Binder design against RimM

A threonine on a short loop, flanked by a phenylalanine and a glycine, marked the binding site on ribosome maturation factor RimM from Staphylococcaceae. The starting design, a 76-residue minibinder, laid its helices 2 and 4 across this loop and the neighbouring strands. All structures and changes in binding described here were computed, and none was confirmed by measurement.

Target sequence: MGIKIGQLVNFHGVKGEVKILSNSDFLEERFAAGNELEIGGETFVIQSYRTHKNFHLLKFEEVSNMNDILHLKGKDVFIEESGEDLDLADNEYHVKDIIGLKVINLDDNTELGKISEVMFTGANDVWVIEGEKEYLIPYIEQVVKTVDIESGIVEITPLEGLLD

Starting binder: EDELIEMLSKMSKKEILKFFIELMIEAEDDDDFDEIEKMIKKLAKYAKKKGNTQYRNLYKVLFLLLNEFKKKRKNQ

Folding the sequences together gives this model.
Amino acid sequence: MGIKIGQLVNFHGVKGEVKILSNSDFLEERFAAGNELEIGGETFVIQSYRTHKNFHLLKFEEVSNMNDILHLKGKDVFIEESGEDLDLADNEYHVKDIIGLKVINLDDNTELGKISEVMFTGANDVWVIEGEKEYLIPYIEQVVKTVDIESGIVEITPLEGLLD
Amino acid sequence: EDELIEMLSKMSKKEILKFFIELMIEAEDDDDFDEIEKMIKKLAKYAKKKGNTQYRNLYKVLFLLLNEFKKKRKNQ
């Protein structure tokens, strides 16, 4: 399972160009022609990349018609795991490494639960925490203070009202 | 009539979040963001009127996300 870097949000034209919404760094390298992406469990080779407003436009090799990719609308976009070629940015994580982490509220040192789901938004991800109840926590600097994958712990300082 | 707000109020937290995220992704200008904010406020007001306070976490998350989407658009 690779690094989640965005979401296929729509199509551009009828020739199979797709709009990707991403907050990721290094996209000119990650979306370079010849690189591979995984979308909806399928692998695609990038033919070309360009930008338009908030969107990144990709065309894939061997995809010349929108009908070939209609089923991918709304799916998350992953790049293959590559520890030697790309370093993760300080705030980037593999989704598989986030699922199952224990979340601690630093304000009162209580355990809220464990992360069961990561919801991609195109801006900041939202982590779903299953504990005594379901919590939704946005992955923003004001809230998430540490992510320690090796110890299995995430520490937060929730903003007022966030845990209600 | 607020049939949409009533429909949303019956959805799960995650379903409501996903609904608004899709609107935020498709927003093109400040007017779109203003309309999304109005819908969030209407939903929060409706839930409070019905005594349903269990979704306060959701409304806080939605407002935080709305701000992040606005920042991302301005940095374009």

1. With the starting design as the running best, I21V left predicted affinity at about baseline. Both side chains rested on target T121 from helix 2, so the extra carbon of isoleucine seemed dispensable. The edit was not kept.

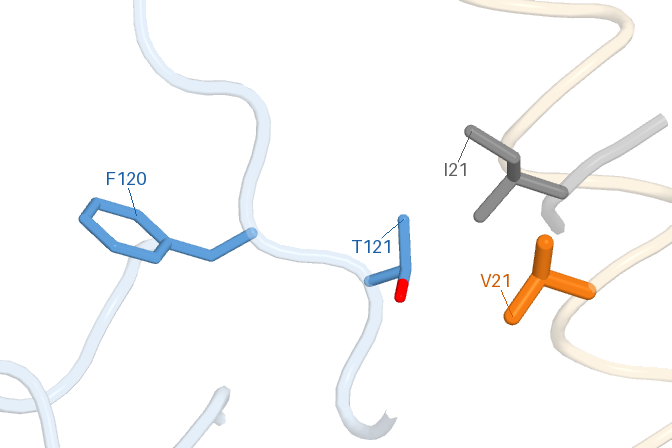
I21V beside target F120 and T121, with the old side chain gray, the new one orange and target residues blue. In every panel, a dashed line is a polar contact in that particular model; some don't hold up in repeat predictions, and the text doesn't count them.

2. If L17F and E28Y were made, both in helix 2, binding would probably be greatly improved. F17 retained the leucine's contacts with target M119 and V126 and added T121, suggesting that a ring covered this largely nonpolar patch more fully. Y28 reached target N54, where the glutamate had held no stable contact. Neither edit could be credited alone, and the pair became the running best.

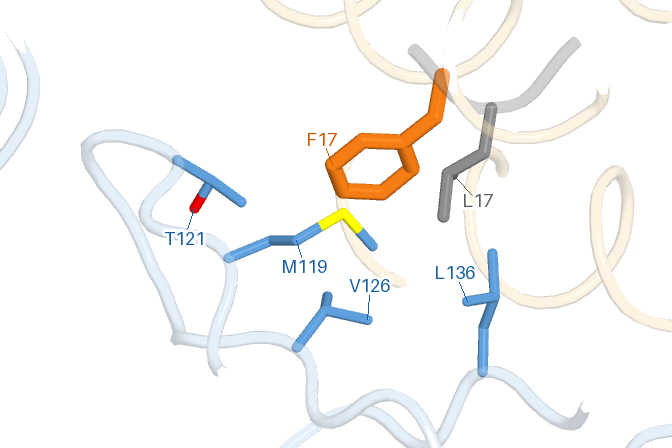
L17F with target M119, T121, V126 and L136.

3. With I25R in place, predicted binding was stronger than for the running best. The isoleucine, in helix 2, had only grazed target T121. Arginine hydrogen-bonded to that residue's backbone and lay against target L21 and F55, so a longer side chain with a polar tip may have suited the spot. The edit was carried forward.

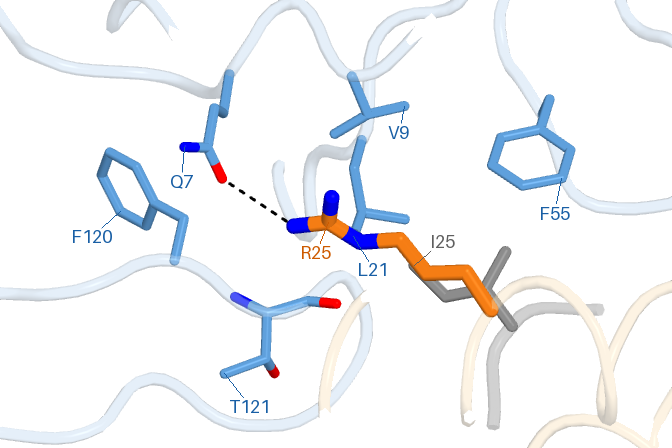
I25R with target L21, F55, F120 and T121.

4. Against the running best, N57M in helix 4 sharply lowered predicted affinity. Methionine still touched target Y135 and L136, but it lacked the asparagine's hydrogen bonds to the backbone of L136 and L162. Binder K13 also lost its backbone bond to target E134. Nonpolar contact apparently could not replace an amide paired with the main chain, and N57 stayed.

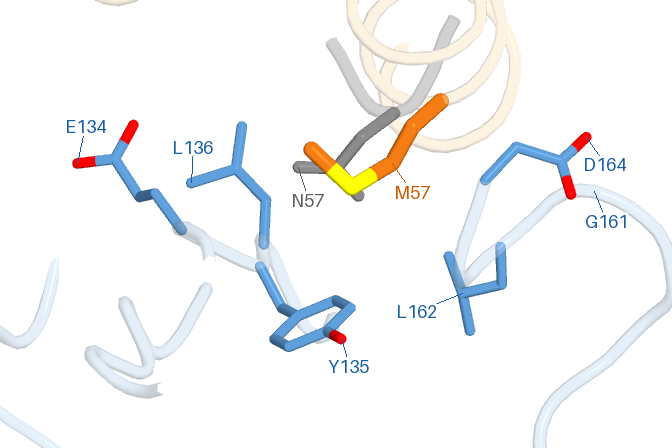
N57M with target Y135, L136 and L162.

5. If E68L were made, binding would probably be almost untouched. The glutamate, in helix 4, had lain against target N124 and I140, whereas leucine met only N124. Neither the charge nor the I140 contact looked essential, and the running best stood.

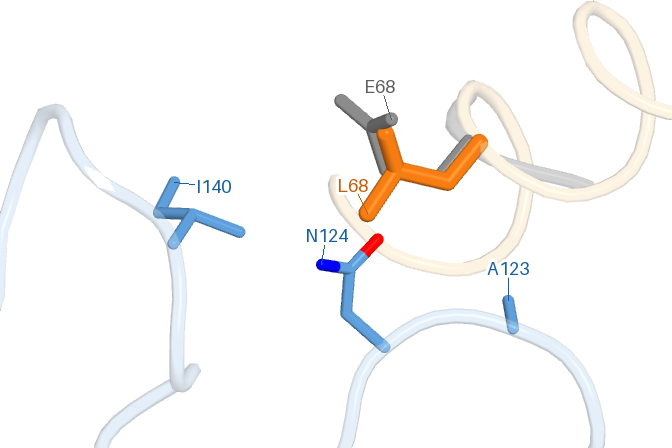
E68L near target A123, N124 and I140, with the old binder laid onto the new pose.

6. With Y28W in place, modelled binding was weaker than for the running best. Tryptophan found no lasting partner where tyrosine had met target N54, and binder F17 slipped off target L136. The N54 contact had also vanished without penalty in candidate 5, so its loss was an incomplete explanation. Y28 was retained.

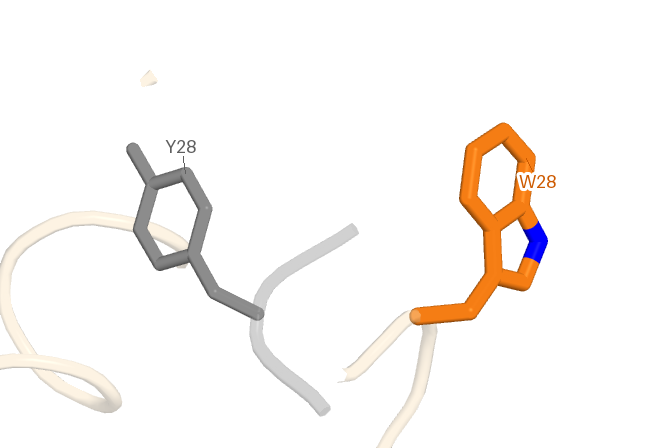
Y28W, with the old binder laid onto the new pose and no target residue close enough to draw.

7. Relative to the running best, T53R, K60L and Q76Y together lowered predicted affinity. In helix 4, R53 touched target D164 as threonine had, while L60 kept target G161 but gave up the lysine's contact with L162. At the binder's tail, Y76 replaced a faint touch on target N54 with packing on V9 and F55 and hydrogen bonds to N10 and the V9 backbone. Those additions did not rescue the set, which was dropped with no single cause identified.

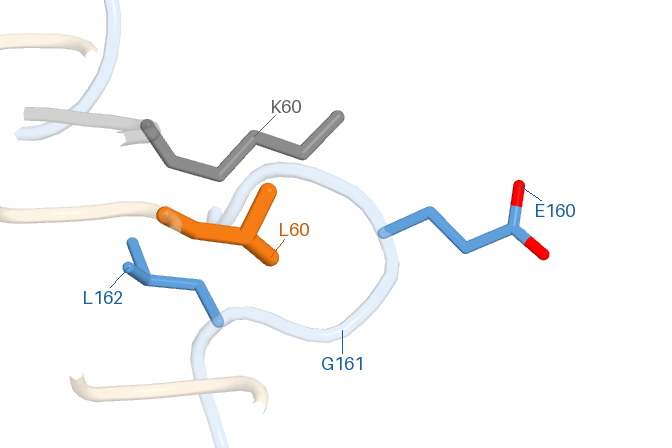
K60L with target E160, G161 and L162.

8. If K13Q and Q54D were made, binding would probably change little. Q13, in helix 2, still lay on target L136 and bonded to E134 through its side chain instead of its backbone. Binder D54, in helix 4, lost the glutamine's bond to the E134 backbone and merely brushed target K133. This strand seemed to tolerate some rearranging of polar partners, but the pair was not adopted.

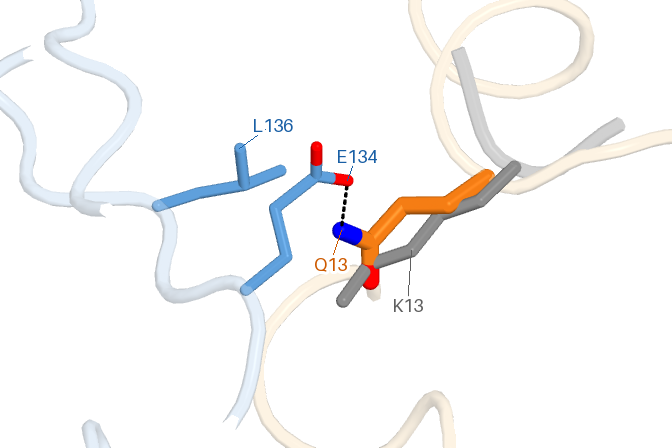
K13Q with target E134 and L136, the old binder laid onto the new pose.

9. With N57S and F69V in place, predicted binding was weaker than for the running best, and the binder shifted on the target. Serine bonded to the backbone of target D164 instead of L136 and L162. Valine hardly reached target A123, where the phenylalanine had covered T121, G122 and A123. Either shortened side chain could have loosened helix 4, and both were discarded.

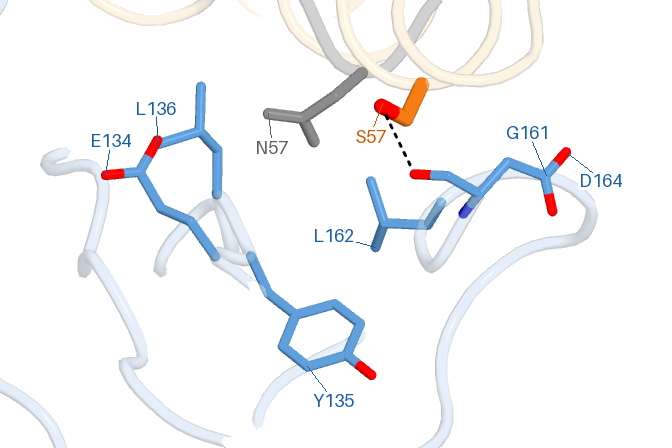
N57S with target Y135, L136, L162 and D164.

10. With the running best as the baseline, R25K left predicted affinity about level. Lysine only skimmed target T121, without the arginine's backbone bond or its packing on target L21 and F55. Those particular contacts therefore seemed insufficient to explain the gain in candidate 3. R25 remained.

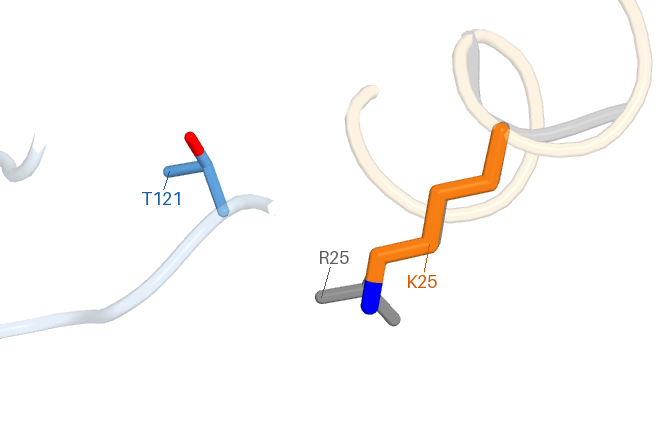
R25K beside target T121, with the old binder laid onto the new pose.

11. If F69Y were made, binding would probably be compromised. Tyrosine stayed on target G122 and A123 but traded packing on T121 for a hydrogen bond to its backbone, and binder R25 and Y28 lost their packing contacts. The hydroxyl may have cost more to accommodate against this loop than its bond repaid. F69 was kept.

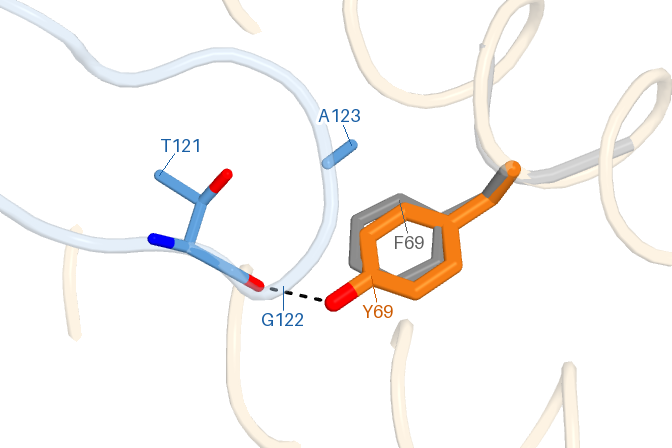
F69Y with target T121, G122 and A123, the old binder laid onto the new pose.

12. With K14I and R25Y in place, predicted binding was about the same as for the running best. I14, in helix 2, gave up a salt bridge to target E117 and packed on M119, V128 and E134, while binder K18 took over the bridge. Y25 preserved the bond to the target T121 backbone, added one to Q7, and spread over V9 and L21. Gains and losses may have cancelled, and neither edit was retained.

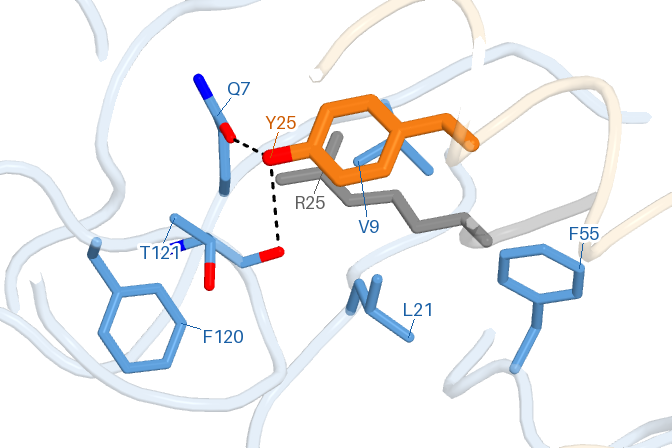
R25Y with target Q7, V9, L21 and T121.

13. Against the running best, K72Q in helix 4 raised predicted affinity. Lysine had bonded to the backbone of target G122, whereas glutamine only brushed Q7, G122 and A123 in this model. Elsewhere, binder K18 paired with target E117, and binder R25 left target L21 and F55 to sit near the like-charged K75. The contacts did not clearly explain the gain, but this became the running best.

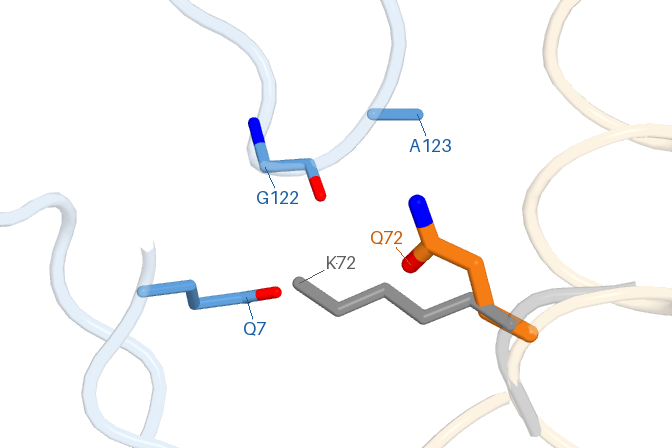
K72Q with target Q7, G122 and A123, the old binder laid onto the new pose.

14. If K13N, R25L and V61A were made, binding would probably be severely compromised. N13 all but lost target E134 and L136, and L25 exchanged the bond to the target T121 backbone for packing on V9. A61, in helix 4, touched target P138 instead of L136. The binder moved, plausibly because several supports shrank at once, so no one edit could be blamed. All were set aside.

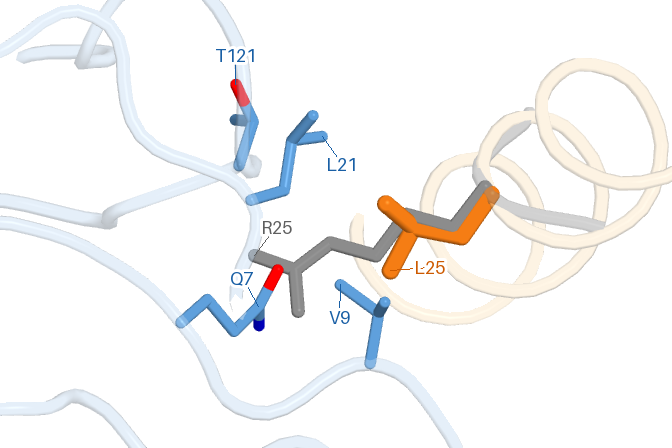
R25L with target Q7, V9, L21 and T121, the old binder laid onto the new pose.

15. With T53K, L64I and L65E in place, all in helix 4, predicted binding was stronger than for the running best. K53 had less contact with target D164 than threonine had, and I64 sat on target P138 as leucine had. L65 had simply packed on target T121 and N124, but E65 hydrogen-bonded to both, including the N124 backbone, and lay against V126. A carboxylate suited these donors, making it the likeliest contributor, though it was not isolated. All three edits were carried forward.

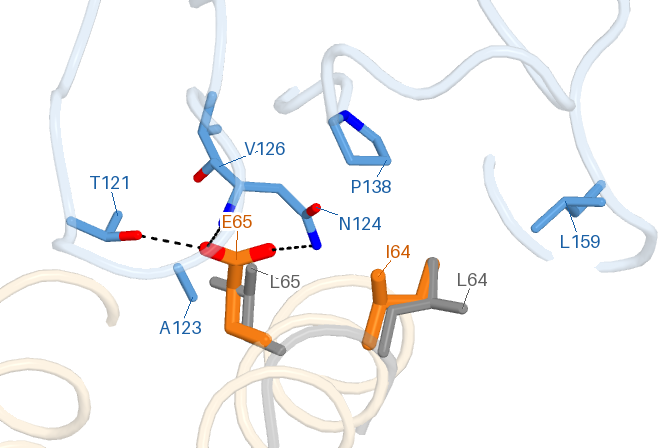
L65E and L64I with target T121, N124, V126 and P138.

16. Relative to the running best, I21V and E65L lowered predicted affinity. V21 still rested on target T121. L65 packed on target T121, N124 and V126 without the glutamate's hydrogen bonds. Because I21V alone had been neutral in the starting design, the loss pointed to E65, albeit across different backgrounds. Neither edit was kept.

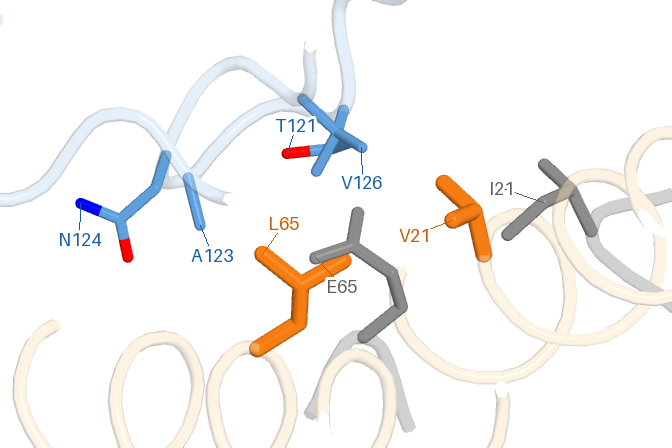
E65L and I21V with target T121, A123, N124 and V126.

17. If Q76N were made, binding would probably be essentially unchanged. The binder's terminal residue went from grazing target V9 to grazing target L21, so neither amide seemed to contribute much. Q76 stayed.

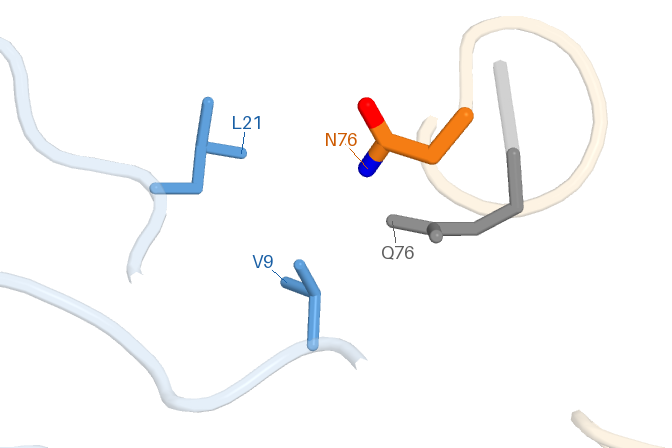
Q76N near target V9 and L21.

18. With N57M in place, predicted binding was far weaker than for the running best. Methionine packed on target Y135, L136 and L162 but again lost the backbone bonds to the latter two. A new salt bridge from binder R56 to target D164 did not compensate. The result echoed candidate 4, and the edit was dropped.

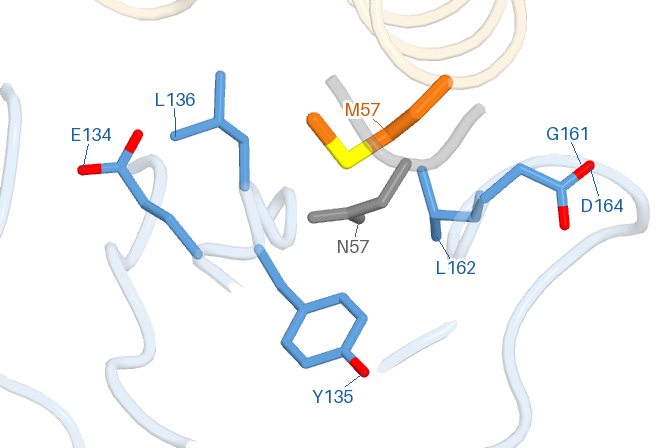
N57M with target Y135, L136, L162 and D164.

Candidate 15 was the best overall, carrying L17F, I25R, E28Y, T53K, L64I, L65E and K72Q. It was predicted to bind far better than the starting design, with a confidently modelled interface.

Final binder: EDELIEMLSKMSKKEIFKFFIELMREAYDDDDFDEIEKMIKKLAKYAKKKGNKQYRNLYKVLFIELNEFKKQRKNQ

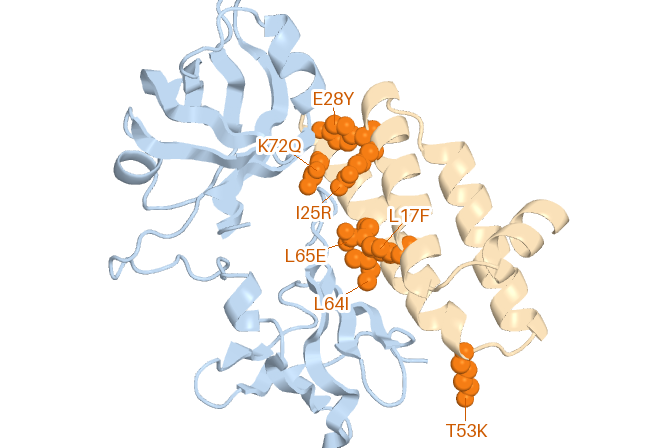
The whole final complex, with the target pale blue, the binder pale orange and side chains that differ from the start as orange spheres.

The predictions favored a nonpolar centre held by well-placed hydrogen bonds. Binder F17, I21, V61 and I64 covered target M119, T121, V126, L136 and P138, although their individual importance was not established. The best-supported requirement was asparagine at binder position 57, bonded to the backbone of target L136 and L162. Around the target's T121 loop, the models favored glutamate at binder position 65, phenylalanine at 69 and glutamine at 72. Position 25 did well with a long, polar-tipped side chain, arginine or lysine. At the edge, binder K14 and K18 paired with target E117, while the edits tried alone at 21, 68 and 76 mattered little.

The predictions argued against methionine at 57, tyrosine at 69, tryptophan at 28 and, less directly, leucine at 65. They also disfavored shortening several interface side chains together, and added contacts did not reliably bring stronger predicted binding.